# Interface chemistry of a nanobody designed against a MoaD/ThiS family protein

This site on a MoaD/ThiS family protein from Candidatus Thorarchaeota mixes leucines and other nonpolar residues with charged side chains and exposed backbone. A binder must cover the greasy surface without stranding polar groups away from both water and a partner.

Target sequence: MRVTLLFRGPLAKKFKEGIIEVELDNNANLLDLLSIVIEREGNVRDVWSSPEMIDRDALILCNGIDIGLSRGLDTKMTEGDVIMVLPLIHGG

Starting nanobody (VHH): EVQLVESGGGLVQPGGSLRLSCAASGFTFSDYYMSWVRQAPGKGLEWIGRIDYDGYTYYNPSLESLVTISRDNSKNTLYLQMNSLRAEDTATYYCARNTRSKDSSSDDDEPYWGQGTTVTVSS

Folding the sequences together gives this model.
């Protein structure tokens, strides 16, 4: 299955407007997707060494819905899913 | 047991404002991220925003100018202020407890959803 990952913030300038398309196995979850991206993309790996670090440091939306309202990193991926990663910025 | 009860819904004219409340019980409210989600008739879920346990807020960019999420930890209550309402804002609005908490050691944390409160925007 094919899913789209959208990075926002500083990483957006490093991935053709922050967009990555990934082909996944039919049983893949969000943890698998993020692991593949970290392994493939040095710019992402330089900031986050694991999917858990991404989930800690960013708001992750699956089709516009915060994954904290589903199964978090265990959320199953489906064909055509759009995953947005928005780094959390606390003022100051 | 975890309970979330939304209130404050009803009929409002276009251009009006409405504040929704969500009363929380059965858990340590101040430790959890809380969210608002809505569902228009015949549509999928639309995430409105999240408020973290430290009070920081994040919003759906398409709604950011129309809504404000706040919390009162002393009353275990989550709020959604909506302004400049339009017919497209007609929906059932749900309060939800996010799986994320201050103490990430909980093995059984799942999202919990209220039963919703209905807002109808109509002239």
């Amino acid at each position: 299955m094919r899913v789209t990952l959208l990075f926002r913030g500083p990483l957006a300038k490093k991935f053709k407007e922050g967009i990555i398309e990934v082909e996944l196995d039919n049983n893949a979850n969000l943890l698998d997707l993020l692991s593949i991206v970290i392994e493939r993309e040095g710019n992402v790996r330089d900031v986050w060494s694991s999917p858990e670090m991404i989930d800690r440091d960013a708001l992750i939306l699956c089709n516009g819905i915060d994954i904290g309202l589903s199964r978090g990193l265990d959320t199953k991926m489906t064909e055509g899913d759009v995953i947005m990663v928005l780094p959390l910025i606390h003022g100051g | 047991e975890v309970q979330l009860v939304e209130s404050g819904g009803g009929l409002v004219q276009p251009g009006g404002s409405l504040r929704l409340s969500c009363a929380a019980s059965g858990f340590t409210f101040s430790d959890y991220y809380m969210s608002w989600v809505r569902q228009a008739p015949g549509k999928g879920l639309e995430w409105i925003g999240r408020i973290d346990y430290d009070g920081y807020t994040y919003y759906n960019p398409s709604l950011e100018s129309l809504v404000t999420i706040s919390r009162d930890n002393s009353k275990n209550t989550l709020y959604l202020q909506m302004n400049s309402l339009r017919a497209e804002d007609t929906a059932t609005y749900y309060c939800a407890r996010n799986t994320r908490s201050k103490d990430s050691s909980s093995d059984d944390d799942e999202p919990y959803w209220g039963q919703g409160t209905t807002v109808t925007v109509s002239s």

All structures and binding outcomes here are predictions, with no experimental measurements behind them. Residues are numbered sequentially along each chain, not by an antibody scheme.

At the start, the binder's framework Trp47 lies against target Leu59, Leu61, Ile65 and Asp66, while its Ser35, Pro111 and Trp113 gather around target Leu69. CDR2 and CDR3 supply polar contacts and further packing. Each trial mutates the parent, meaning the best design so far, and is compared with it.

## Trial 1: R100N and P111N

Together, the CDR3 mutations R100N and P111N are predicted to be harmful. In the parent, Arg100 hydrogen-bonds to the backbone of target Asp55, and Pro111 rests against target Leu69 and Ser70. The variant cannot be placed reliably, but asparagine plausibly lacks both arginine's reach and proline's rigid, nonpolar ring. The parent is kept.

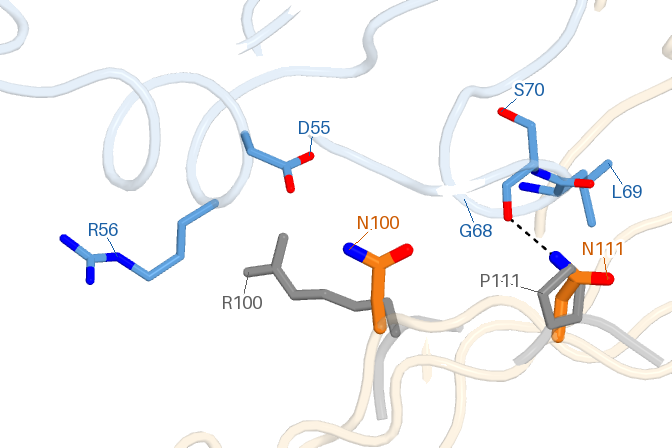
P111N and R100N near target Asp55, Leu69 and Ser70, with old side chains in gray, new ones in orange and target residues in blue. Throughout, dashed lines are the polar contacts of just the one model drawn; the text goes by what most predictions agree on, which may be fewer bonds.

## Trial 2: S35K and Y56W

With S35K in CDR1 and Y56W in CDR2, the nanobody is expected to be a much weaker binder. The parent's Ser35 sits against target Leu69, while its Tyr56 contacts target His90 and hydrogen-bonds to the Gly91 backbone. No dependable binding geometry emerges. Both replacements are larger and may crowd the interface, and neither is retained.

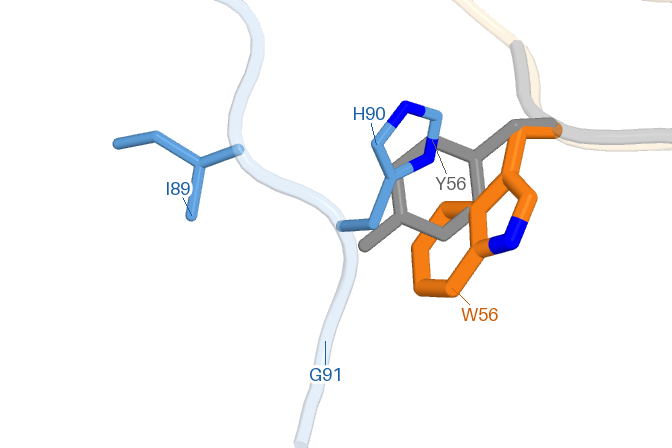
Y56W, overlaid on the parent's pose, beside target Ile89, His90 and Gly91.

## Trial 3: N98D and T99L

The adjacent CDR3 mutations N98D and T99L are predicted to be helpful, and both are carried forward. Like the threonine it replaces, Leu99 touches target Gly68 and shares a main-chain hydrogen bond with it, but it also reaches target Arg71, possibly covering that side chain's nonpolar stem. Binder Asp98 stays against Gly68 yet trades a hydrogen bond to target Asp66 for a close approach of like charges. That looks unfavorable, so the leucine may outweigh it, or the aspartate may help indirectly.

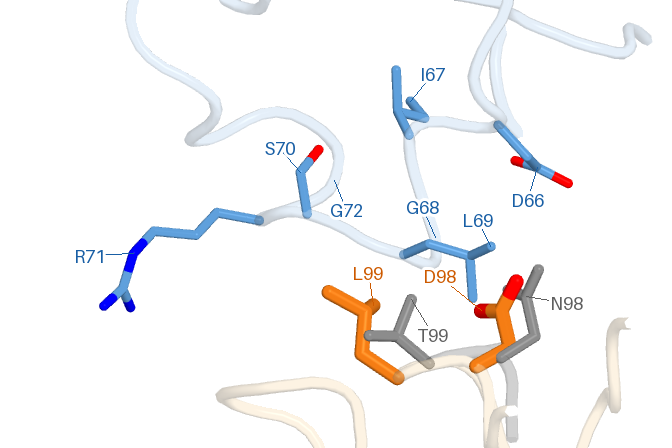
T99L and N98D with target Asp66, Gly68 and Arg71.

## Trial 4: D98N and L99R

Combining the reversion D98N with L99R is predicted to be harmful, so the parent stands. Binder Asn98 regains its hydrogen bond to target Asp66 and touches Leu69, and binder Arg99 preserves the leucine's contacts. However, Arg99 brings positive charge beside target Arg71, and a salt bridge that the parent's Arg100 makes with Asp66 disappears. Either change could explain the result.

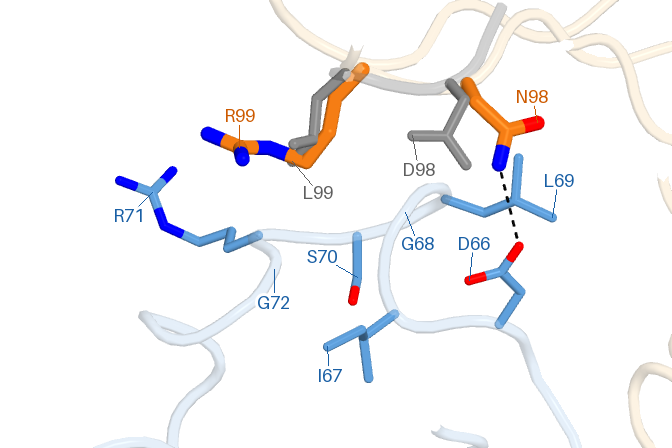
L99R and D98N with target Asp66, Gly68, Leu69 and Arg71.

## Trial 5: F29S and L99P

A weaker binder is expected from F29S in CDR1 and L99P in CDR3, and both are dropped. Binder position 29 has no consistent target contact before or after. Proline, which lacks an amide hydrogen and restricts the backbone, loses the main-chain hydrogen bond to target Gly68 and only grazes that residue. Packing against target Arg71 also goes, as does the contact of binder Pro111 with target Ser70.

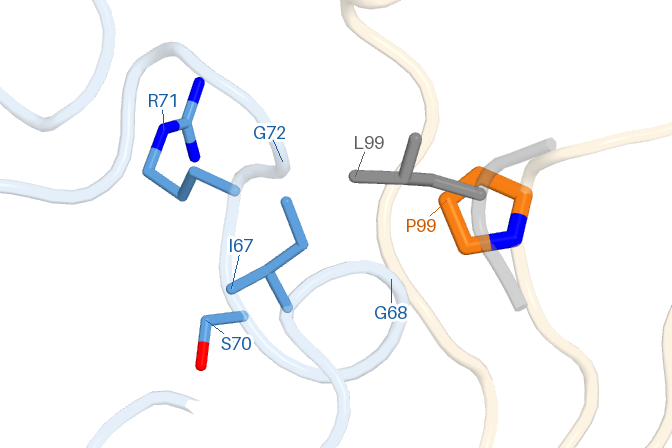
L99P with target Gly68, Ser70 and Arg71.

## Trial 6: F29I and E110D

F29I in CDR1 and E110D in CDR3 are jointly predicted to be helpful and enter the parent. Binder Glu110 merely brushes target Arg71, whereas Asp110 forms a salt bridge with it, suggesting that the shorter side chain positions its carboxylate better. Binder position 29 still lacks a steady target contact, although an effect on loop shape cannot be excluded.

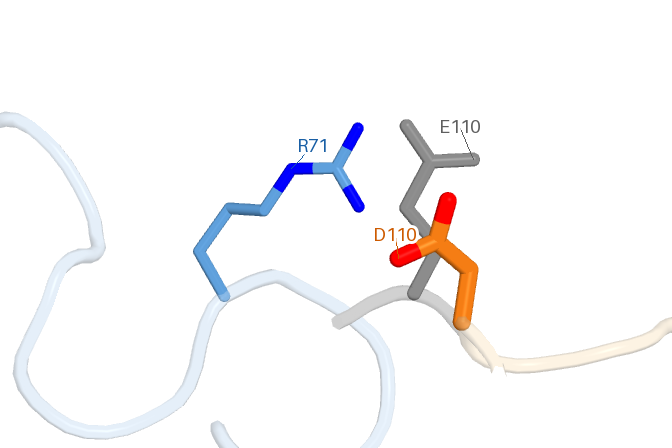
E110D beside target Arg71.

## Trial 7: Y58T and L99Y

Y58T in CDR2 with L99Y in CDR3 is predicted to be harmless but offers no clear gain, so the parent is unchanged. Binder position 58 shifts its packing from target Leu88 to Leu59. Binder Tyr99 keeps the leucine's contacts and extends to target Gly72, while the parent's salt bridge from Arg100 to target Asp55 is lost. These gains and losses may roughly cancel.

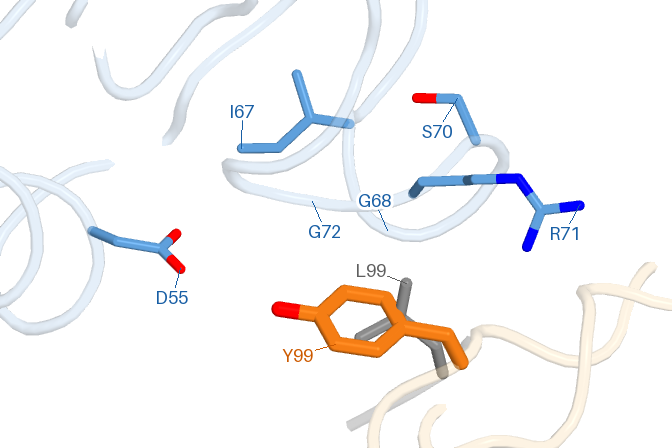
L99Y with target Asp55, Gly68, Arg71 and Gly72.

## Trial 8: R50H and L99H

The variant carrying R50H in CDR2 and L99H in CDR3 is expected to be a far weaker binder and is set aside. The salt bridge from binder Arg50 to target Asp66 becomes a hydrogen bond from the shorter, mostly neutral histidine. Binder His99 holds target Gly68 but leaves Arg71, and binder Arg100 loses its bridge to target Asp55. New packing of binder Pro61 against target Leu86 apparently cannot offset these losses.

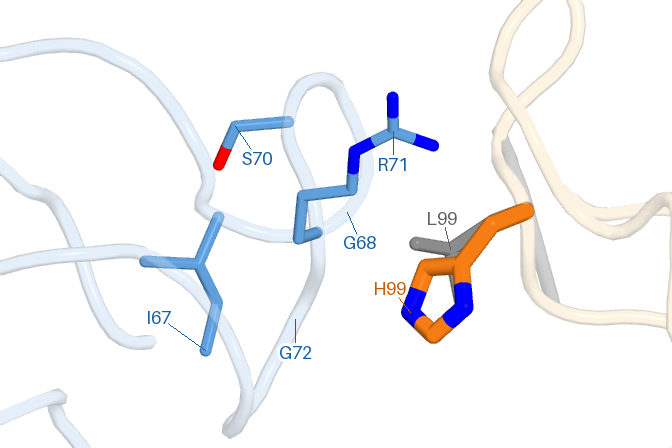
L99H with target Gly68 and Arg71.

## Trial 9: R50W and R100N

R50W in CDR2 and R100N in CDR3 are predicted to be severely harmful together, and the parent remains. There, Arg50 pairs with target Asp66, and Arg100 with target Asp55 and Asp66. The variant has no trustworthy placement, probably because neutral side chains leave those aspartates without their positive partners.

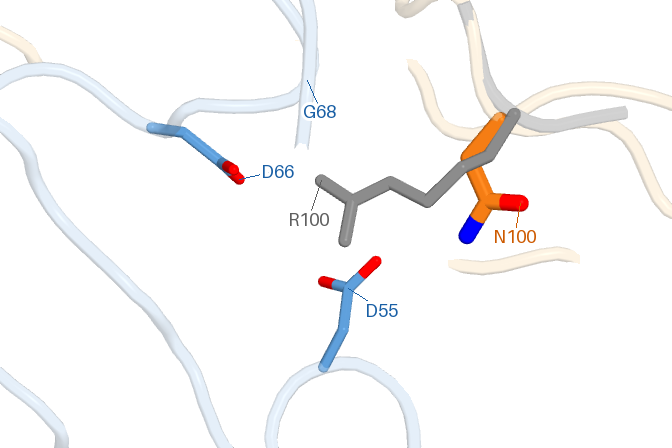
R100N, overlaid on the parent's pose, with target Asp55, Asp66 and Gly68.

## Trial 10: D52T and Y58D

With the CDR2 mutations D52T and Y58D, the design is expected to be a stronger binder and becomes the parent. Binder Asp58 preserves the tyrosine's contact with target Leu88 and adds a hydrogen bond to target His90, whose ring can donate to a carboxylate. That bond is a plausible source of the gain. Binder position 52 makes no lasting target contact in either form, but its contribution cannot be separated.

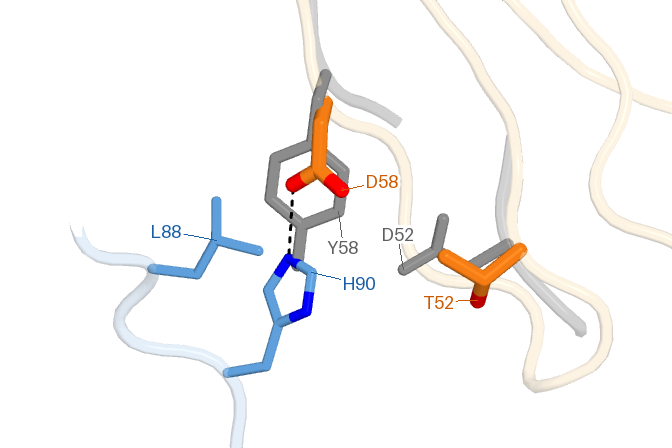
Y58D and D52T with target Leu88 and His90.

## Trial 11: Y56E and P111I

Pairing Y56E in CDR2 with P111I in CDR3 is predicted to be harmful, and neither is kept. Binder Glu56 still lies against target His90 and gains a hydrogen bond to it. Binder Ile111 touches target Leu69 and Ser70, where the parent's proline now touches only Leu69. The contacts do not explain the outcome, though losing the aromatic ring or proline's rigidity may matter.

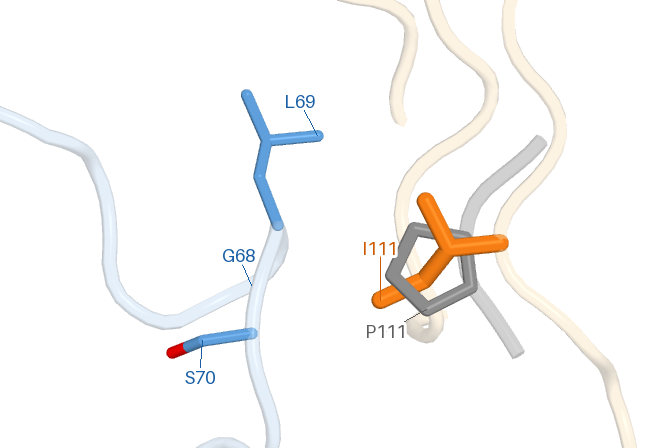
P111I with target Gly68, Leu69 and Ser70.

## Trial 12: D58V and D98V

A much weaker binder is expected from D58V in CDR2 and D98V in CDR3, so both aspartates stay. The variant's position on the target is uncertain. Valine cannot reproduce the hydrogen bond from binder Asp58 to target His90, and any relief from removing binder Asp98's charge near target Asp66 is evidently insufficient.

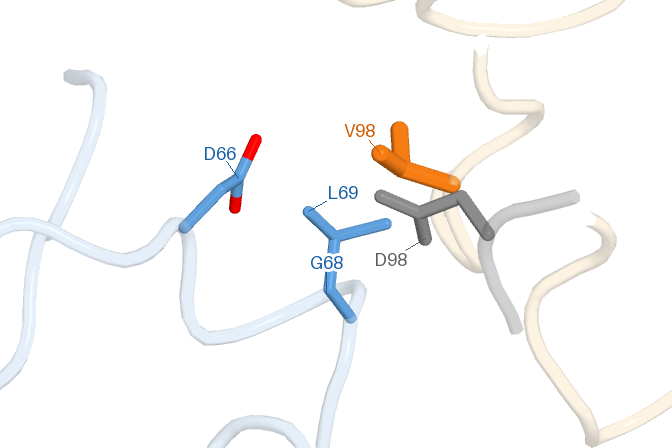
D98V with target Asp66, Gly68 and Leu69.

## Trial 13: D58V and L99P

D58V combined with L99P is predicted to be very harmful and is not carried forward. The parent's Asp58 engages target Leu88 and His90, and its Leu99 engages target Gly68 and Arg71. The variant gives no reliable complex to inspect, but it probably disrupts hydrogen bonding from CDR2 and CDR3 at once.

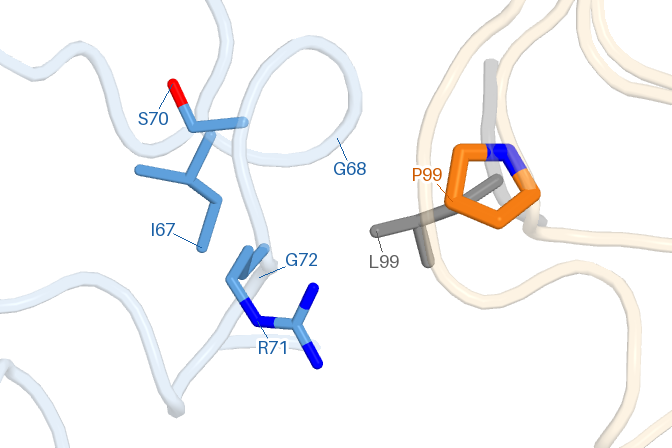
L99P beside target Ile67, Gly68 and Arg71.

## Trial 14: S35D and R100W

After S35D in CDR1 and R100W in CDR3, the nanobody is expected to be a far weaker binder, and the parent is retained. The new contacts cannot be assigned with confidence. Aspartate would put a charge where binder Ser35 meets nonpolar target Leu69, and tryptophan cannot replace the salt bridges from binder Arg100 to target Asp55 and Asp66.

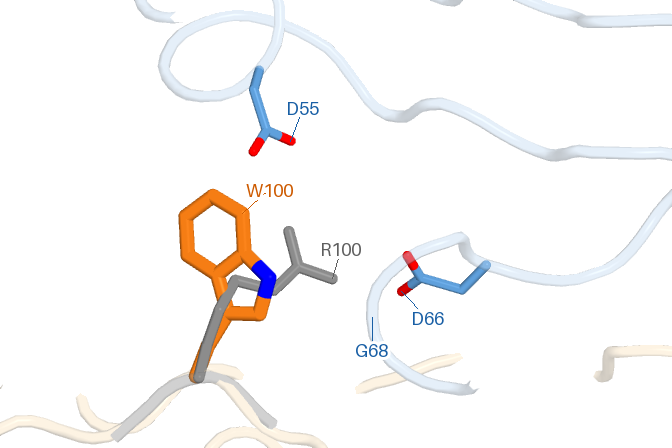
R100W, overlaid on the parent's pose, with target Asp55, Asp66 and Gly68.

## Trial 15: D58I and D98H

The mutations D58I and D98H are predicted to be harmful as a pair and are discarded. Binder Ile58 contacts target Leu59 and Leu88 but gives up the His90 hydrogen bond. Binder His98 removes the like-charge pairing and lies against target Asp66, Gly68 and Leu69, while binder Arg100 loses its bridge to Asp66. Extra packing seems a poor exchange for these polar interactions.

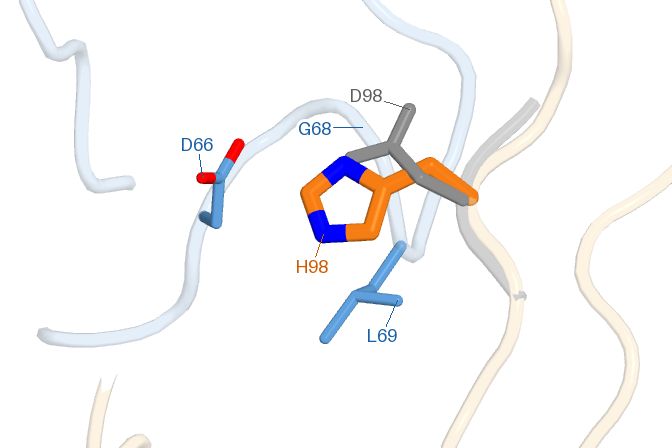
D98H with target Asp66, Gly68 and Leu69.

## Trial 16: Y56F and D98I

Y56F in CDR2 with D98I in CDR3 is predicted to be strongly harmful, leaving the parent in place. No convincing binding geometry results. Phenylalanine keeps the ring that binder Tyr56 presents to target His90 but lacks its hydroxyl. Isoleucine, like valine, branches near the backbone and may fit poorly where binder Asp98 meets target Gly68, although either mutation could be responsible.

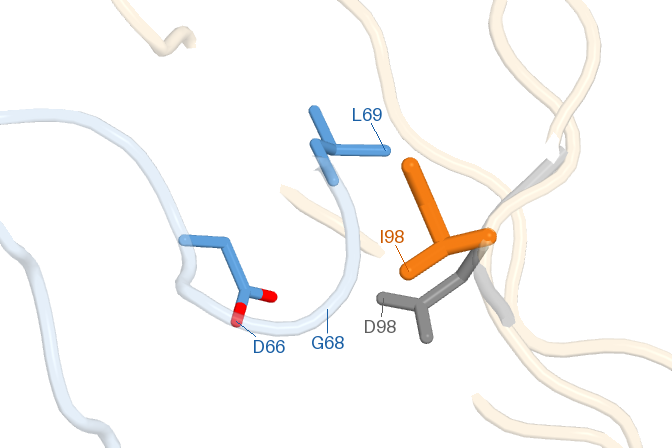
D98I, overlaid on the parent's pose, with target Asp66, Gly68 and Leu69.

## The resulting design

The best design is that of trial 10, which carries F29I, D52T, Y58D, N98D, T99L and E110D. It is expected to be a far stronger binder than the starting nanobody, and its interface is modelled with confidence.

Final sequence: EVQLVESGGGLVQPGGSLRLSCAASGFTISDYYMSWVRQAPGKGLEWIGRITYDGYTDYNPSLESLVTISRDNSKNTLYLQMNSLRAEDTATYYCARDLRSKDSSSDDDDPYWGQGTTVTVSS

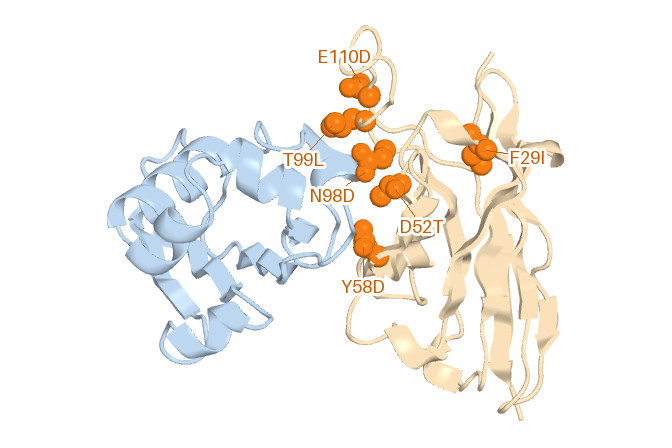
The whole final complex, with the target in pale blue, the binder in pale orange and side chains that differ from the start as orange spheres.

## What this target wants from a binder

The predictions favor matched charges around a nonpolar core, although every mutation comes paired with another, so preferences at single positions are inferences. Binder Arg50 and Arg100 pair with target Asp66, and Arg100 also with target Asp55. Short acidic side chains suit binder position 110, opposite target Arg71, and position 58, opposite target His90.

Packing comes from binder Trp47 on the patch around target Leu59, Tyr56 on target His90, and Pro61 on target Met84, with binder Ser35, Ala96, Pro111 and Trp113 surrounding target Leu69. Binder position 99 favors an uncharged residue, such as leucine or perhaps tyrosine, that reaches target Arg71 and keeps the main-chain bond to Gly68. Aspartate is favored at binder position 98 despite nearby target Asp66, possibly because it helps orient the binder's Arg100.

The predictions argue against replacing binder Arg50 or Arg100, and against a charge at position 35, proline at 99, or valine or isoleucine at 98. Every variant that alters binder Tyr56 or Pro111 also fares worse. Added packing brings no predicted gain in the variants where a salt bridge is lost along with it.